Side-chain changes in a minibinder against a Lactobacillales DNA repair methyltransferase

The starting design is a 71-residue minibinder with three helices, set against methylated-DNA--[protein]-cysteine S-methyltransferase from Lactobacillales. Every structure and binding outcome described here is computed rather than measured.

Target sequence: MTVLTKIDTPLGVMIAASDKVALTGLWFEGQKYECAFVKNPEWDDSLALWDSVKTWINQYYHEKTPGTPLFSIAYEGGTPFQQSVWNTLLEIPFGEVWTYNEVTHRVSEKIGRKTSPRAVANAIGKNPIALLVPCHRVVATTGKLTGFAGGLNRKTTLLQLEGHQIQGDTVIHNEA

Starting design: SRRRRSLSESELMDLLRKIKEFLKSEGVPPDDDEEVQPYYEAWEARLEEEGGKENIDEYVDVFVEVYRARQ

Predicted structure:
Amino acid sequence: MTVLTKIDTPLGVMIAASDKVALTGLWFEGQKYECAFVKNPEWDDSLALWDSVKTWINQYYHEKTPGTPLFSIAYEGGTPFQQSVWNTLLEIPFGEVWTYNEVTHRVSEKIGRKTSPRAVANAIGKNPIALLVPCHRVVATTGKLTGFAGGLNRKTTLLQLEGHQIQGDTVIHNEA
Amino acid sequence: SRRRRSLSESELMDLLRKIKEFLKSEGVPPDDDEEVQPYYEAWEARLEEEGGKENIDEYVDVFVEVYRARQ
């Protein structure tokens, strides 16, 4: 049984989904692929898990490095390839970005076969758990943001919150 | 009722191992990316259409079906 709630955030309302054990979805309202794996849901604001999710989201927006979530995440759907991509995104630390090519290389190692940046980018766009599975941390080799299911304005803001400098649509790297 | 769940890292490794063993048993070199890629693409498309499975053997069964349909 999947239950849903709405959570107000500084970047707009988000829809959260849970199987009553783990967080299984988190989307900006109106984003592409909103609720993509959800079947026959019920709205239920009373789940105790929601308080922990709201706390983490508040820490993310107001703290430089949010603490470890006091809840589990799980994927309610997605193919083995898609889940491999999303698990690779979890490895990207707060305050860092990886390129689509770097993610592609790591996914290829996990699945034991060649894949492509196009296939990986498609799976990244279908990420069911925004923020926690950090698809916003993936950029082109030039630093261009290129896309985000929640919109490029939100991606820009999320990366700036994490300490990146953005000029136009591009992350600017400082020389060491 | 049926319940879909995340694949653990060990489950993913077992799934991929079983698929490679199946390909090898059919005389298909599992590391020949050009030869295997169409089977994996068809597999992913079928899984996206059908949804997640309860266990890795069901994922393997879909791969076997896709492979045989292309023979």

The binder gathers around target P80, a helix residue contacted by binder L7, L15, W43, L47 and Y59. Beside this cluster, binder E44 hydrogen-bonds to target T79 and the backbone of F81, while binder E48 reaches target Q82 and K126. A second patch sets binder L16, K20, Y40 and D33 against target I111, G112, R113 and K114, respectively. In the binder's N-terminal loop, S6 hydrogen-bonds to the backbone of target Y75, and R3 forms a salt bridge with target D19. This design is the first running best.

1. Predicted binding after D33R is far worse than that of the running best. D33, in the binder's second helix, rests against target K114 and hydrogen-bonds to its backbone. The mutant cannot be placed reliably on the target, so its contacts are unknown. A plausible cause is that arginine brings a positive charge up to target R113 and K114, where aspartate offers a complementary one.

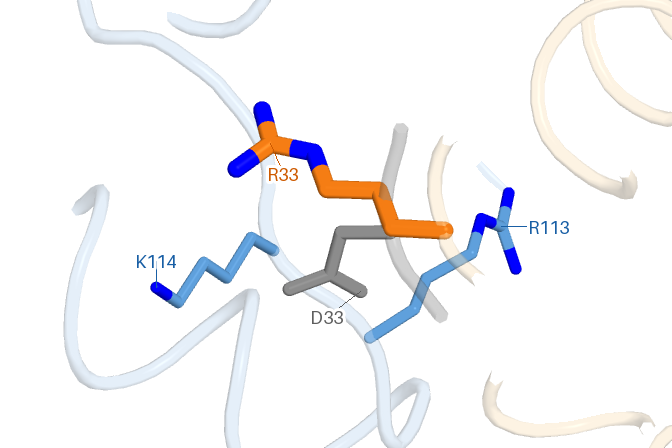
D33R beside target R113 and K114, with the old side chain in gray, the new one in orange and target residues in blue. The close-ups each come from a single predicted structure, whose polar contacts are dashed; a bond that most other predictions lack is treated as absent in the text.

2. The prediction for L15K is a large setback. L15, in the first helix, belongs to the cluster around target P80, and the lysine mutant has no dependable bound arrangement. Proline presents a nonpolar ring, so lysine probably pays to bury a charge where leucine supplies a matching hydrocarbon surface.

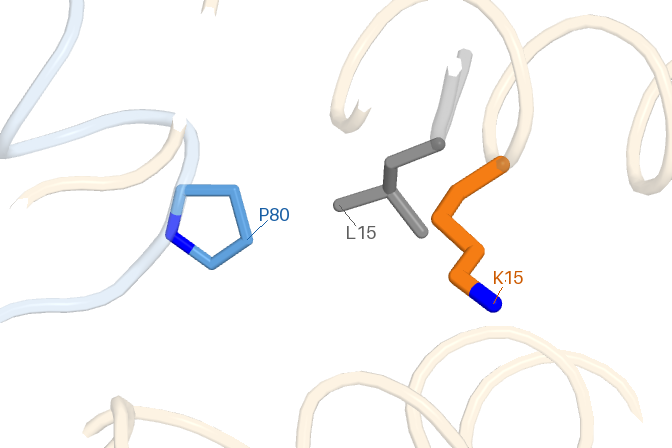
L15K and target P80.

3. For the mutant with L7A and E44K, we'd expect binding to be much weaker than the running best's. Loop residue L7 touches target P80 and makes a backbone hydrogen bond to target Q83, while E44, in the second helix, bonds to target T79 and F81. How the mutant sits is uncertain. Alanine offers less nonpolar surface, and lysine cannot accept hydrogen bonds as glutamate does, so either change or both could be responsible.

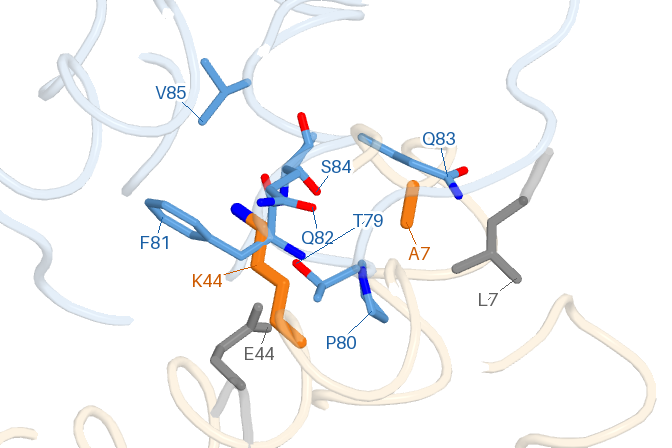
E44K and L7A laid onto the earlier design's pose, with target T79 through V85.

4. Together, E44Y and Y59F lower predicted affinity. The first replaces the carboxylate at target T79 and F81 with a bulky ring. The second removes a hydroxyl from the third-helix residue that touches target P80. No trustworthy pose emerges. Both mutants that replace E44 fare worse, which suggests that its hydrogen bonds matter, but neither changes it alone.

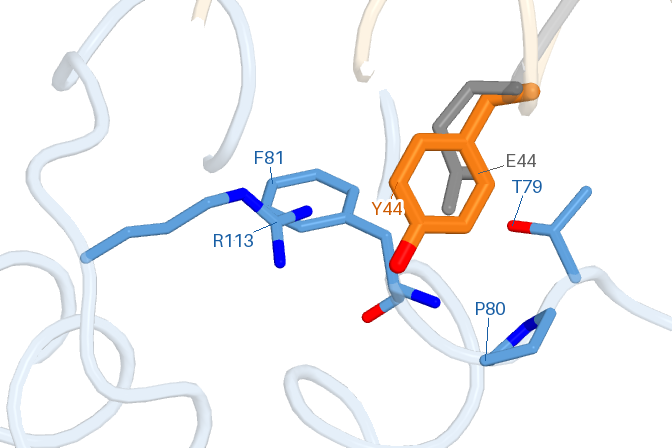
E44Y laid onto the earlier design's pose, with target T79, P80, F81 and R113.

5. When R5K and E9D are introduced, the modelled complex is tighter. In the binder's loop, R5 only grazes target Y75 and Q83, and K5 does the same while also brushing target E76. In the first helix, E9 has no steady partner and D9 just reaches target N87. Binder L12 gains contact with target K110, which may contribute, but the changed residues' own contacts explain little. Both changes are carried forward.

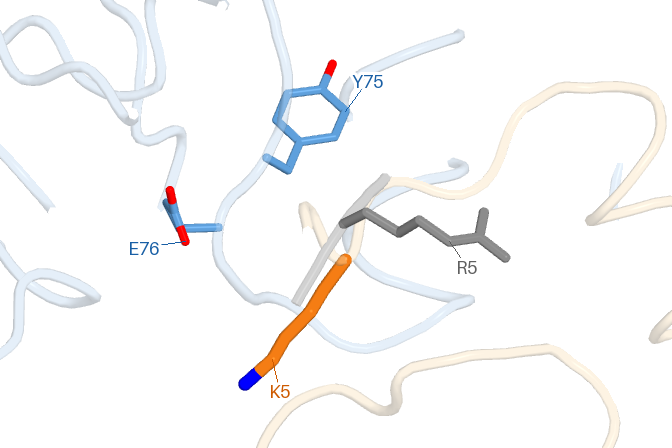
R5K with target Y75 and E76.

6. Computed binding after L7I and M13A is far better than that of the running best. I7 keeps the leucine's contacts, adds packing against target Q83 and gains a backbone hydrogen bond to target N87. Position 13, in the first helix, has no steady contact before or after. Binder D9 now forms a salt bridge with target K110, although it also nears the like charge of target E91, and binder K20 loses its bond to target G112. The beta-branched isoleucine may seat the loop and the adjoining helix more favorably, but its effect cannot be separated from that of M13A. This mutant becomes the running best.

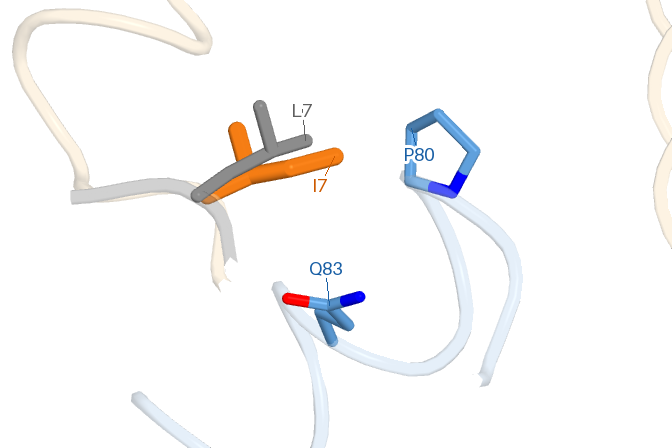
L7I with target P80 and Q83.

7. D9H with K20R amounts to a predicted setback. H9 gives up the salt bridge to target K110 and finds no steady replacement, while position 20, also in the first helix, only skims target G112 with either side chain. The bond from binder I7 to target N87 and the contact of binder L12 with target K110 also disappear. The contacts point toward the loss of the acid at position 9, though the pairing leaves this unproven.

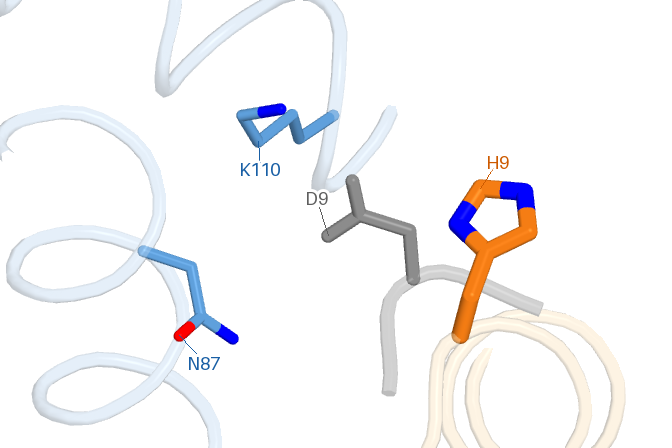
D9H with target N87 and K110.

8. With S6Y and D33Y, we'd expect binding to be much weaker than the running best's. Y6 lies against target Y75 but lacks the serine's hydrogen bond to its backbone. Y33 still touches target K114 but loses both the bond to its backbone and the contact with target R113. At each site a ring replaces a small hydrogen-bonding group, and the added bulk apparently fails to compensate at one or both.

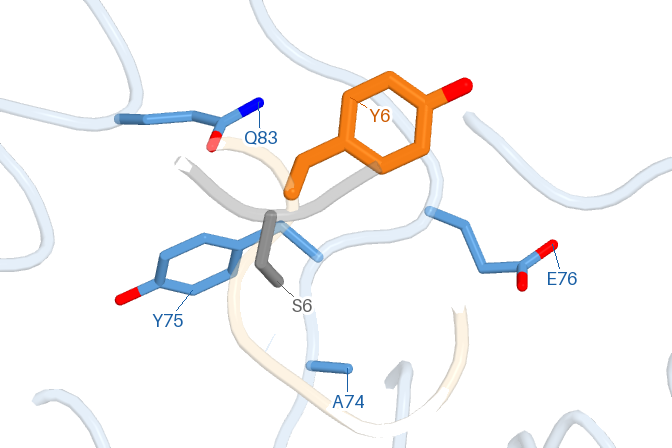
S6Y with target A74, Y75, E76 and Q83.

9. L16Y raises predicted affinity. In the first helix, L16 touches target I111, whereas Y16 spans both I111 and R113. Binder D9 gains a hydrogen bond to target N87, and binder L12 shifts from target K110 to P80 and S84. A tyrosine ring suits both an aliphatic neighbor and the flat end of an arginine. These gains may outweigh the loss of binder D33's contact with target R113 and binder E48's salt bridge to target K126. The change is carried forward.

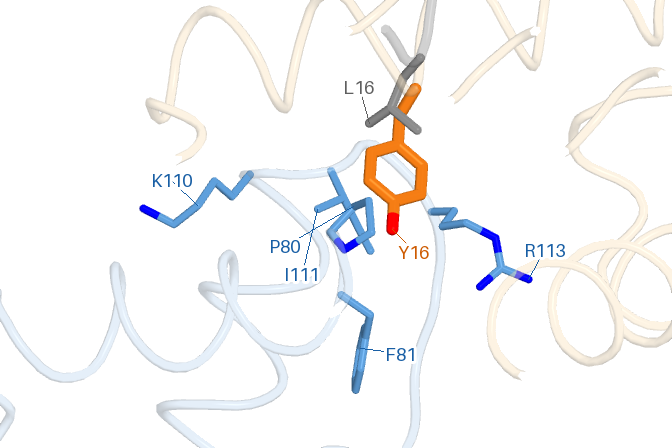
L16Y with target P80, F81, K110, I111 and R113.

10. When Q37A and G52P are introduced, the modelled complex is about as tight as before. Q37, in the second helix, hydrogen-bonds to target R113, which A37 scarcely reaches. Loop residue G52 has no steady contact, and P52 only brushes target E76. The glutamine's bond appears dispensable, unless the proline offsets its loss. Neither change is kept.

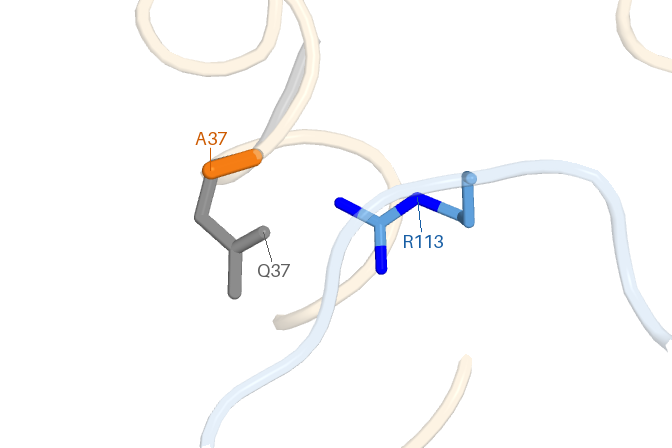
Q37A and target R113.

11. Predicted binding after L12S is worse than that of the running best. L12, in the first helix, lies against target P80 and S84. Serine hydrogen-bonds to S84 but leaves the proline, and binder D9 loses its bond to target N87. Although binder E48 regains its salt bridge with target K126, a small polar group seems a poor exchange for the leucine's nonpolar packing.

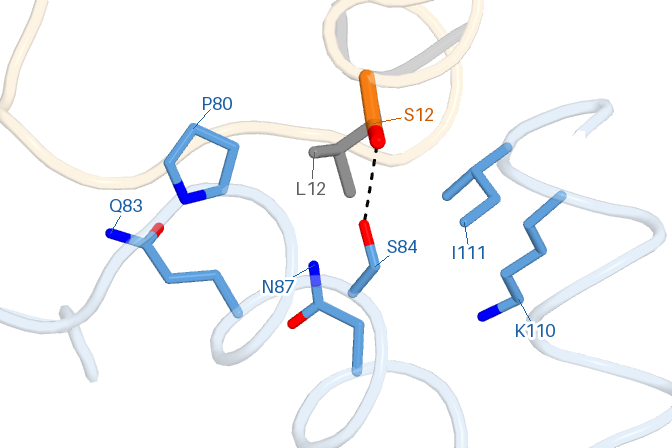
L12S with target P80, Q83, S84, N87, K110 and I111.

12. The computed result for R3W with A13Y is a large setback. In the running best, loop residue R3 has no steady contact and A13 lightly touches target K110. The mutant has no reliable placement. A large ring at position 13 might crowd K110, the partner of binder D9, but such sparse contacts do not establish a cause.

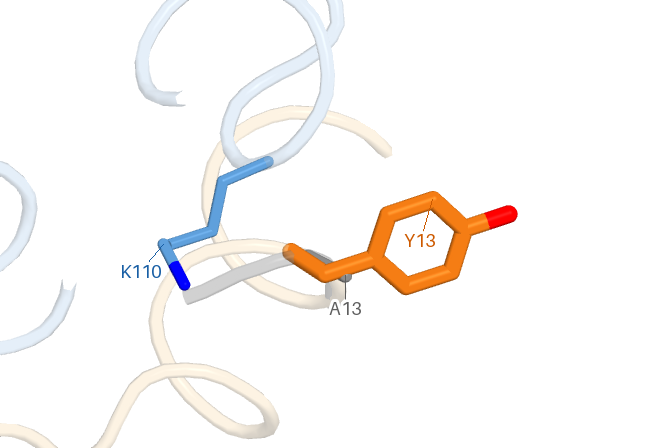
A13Y laid onto the earlier design's pose, with target K110.

13. For the mutant with R4W and Y16W, we'd expect much weaker binding than the running best's. Loop residue R4 has no steady partner, whereas W4 lies along target G77, G78 and T79. W16 keeps target I111 and leaves R113, instead touching P80 and F81 and hydrogen-bonding to S84. Binder I7 loses its bond to target N87, and binder D9 no longer nestles against target K110. One or both tryptophans may push the binder from a better fit despite their new contacts.

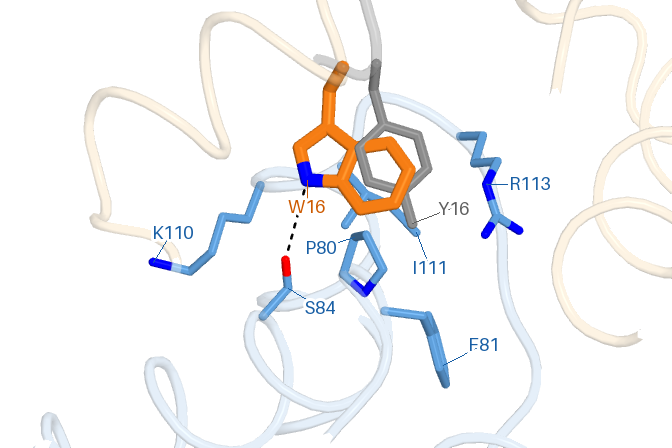
Y16W with target P80, F81, S84, K110, I111 and R113.

14. D9E, which restores the starting residue, lowers predicted affinity. Glutamate keeps the hydrogen bond to target N87 and the salt bridge to target K110, and it even avoids the like charge of target E91. However, binder I7 loses its backbone bond to N87, and binder Y16 loses contact with target R113. Charge alone thus seems insufficient, and the extra methylene may shift the neighboring interface.

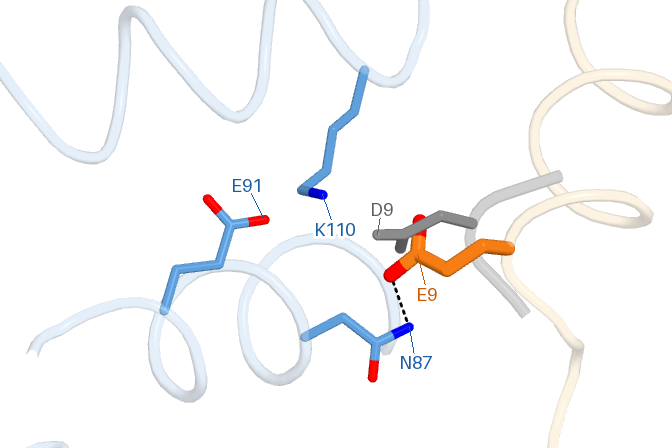
D9E with target N87, E91 and K110.

15. When G52P is introduced alone, the modelled complex is essentially no different in strength. Proline skims target E76 and G77, where glycine makes no steady contact, as befits a position at the rim. This also suggests that Q37A in mutant 10 is close to neutral. The running best is unchanged.

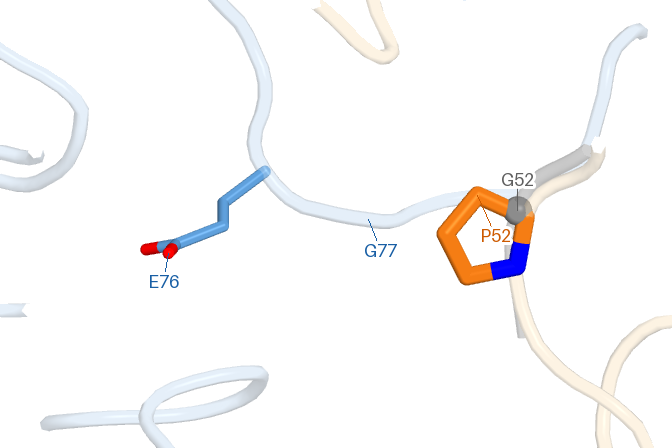
G52P with target E76 and G77.

16. Expected binding after Y59R is worse than that of the running best. Y59 rests against target P80, which arginine hardly reaches. Aromatic rings pair well with proline, and a flexible, charged side chain probably leaves this side of the cluster less well covered.

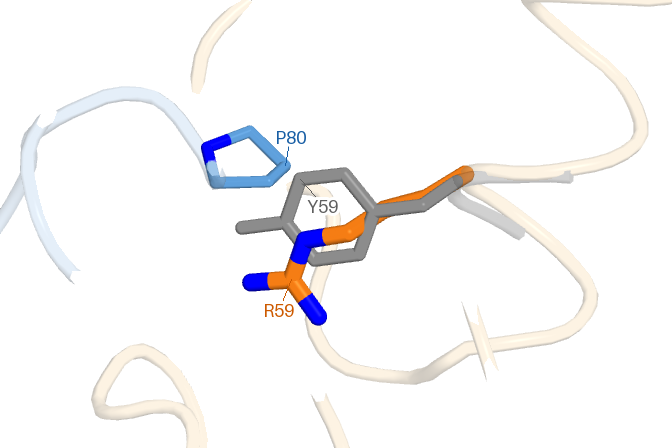
Y59R and target P80.

17. The prediction for D9T is a large setback. Threonine makes no steady contact, so the salt bridge to target K110 and the hydrogen bond to target N87 both vanish, along with binder I7's backbone bond to N87. Histidine, glutamate and threonine at position 9 all coincide with the loss of that backbone bond, suggesting that aspartate supplies a suitable reach as well as a suitable charge.

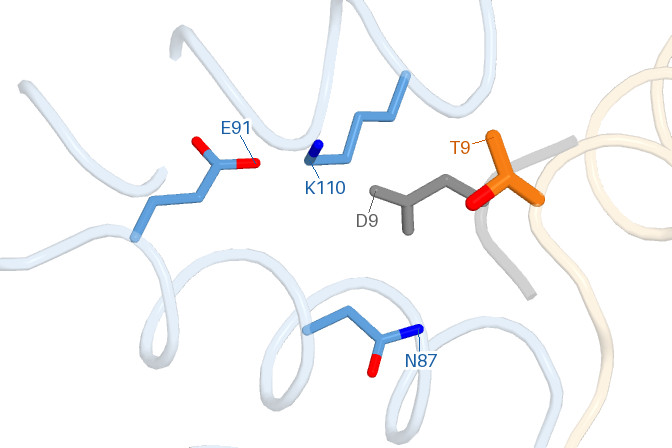
D9T with target N87, E91 and K110.

The best design overall is mutant 9, which carries R5K, L7I, E9D, M13A and L16Y. It is predicted to bind far better than the starting design, and its interface is modelled with confidence.

Final design: SRRRKSISDSELADLYRKIKEFLKSEGVPPDDDEEVQPYYEAWEARLEEEGGKENIDEYVDVFVEVYRARQ

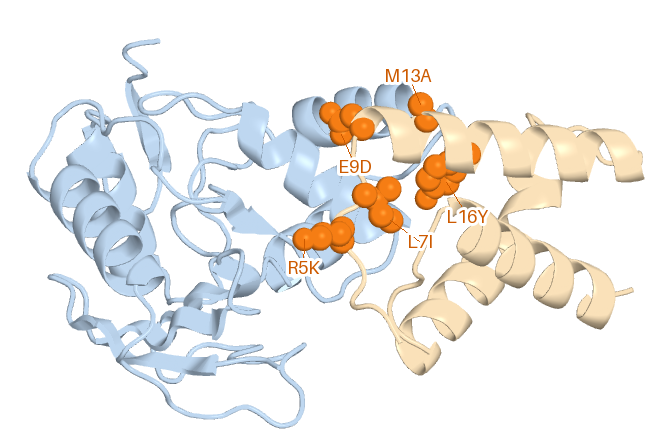
The final complex, with the target in pale blue, the binder in pale orange and side chains that differ from the start as orange spheres.

The predictions favor a binder that surrounds target P80 with nonpolar and aromatic side chains, here I7, L12, L15, W43, L47 and Y59. Serine at 12, lysine at 15 and arginine at 59 each weaken predicted binding on their own. Around this core, they favor aspartate at binder position 9, linking target N87 and K110, and tyrosine at position 16, spanning target I111 and R113. They also support keeping binder D33 at target K114 and, on the evidence of paired changes only, binder S6 at target Y75 and binder E44 at target T79. Binder positions 37 and 52 appear tolerant of the changes tried. The predictions disfavor polar or charged groups against the proline, a positive charge facing target R113 and K114, and a longer or uncharged residue at position 9. They also caution against adding large rings simply to gain contact.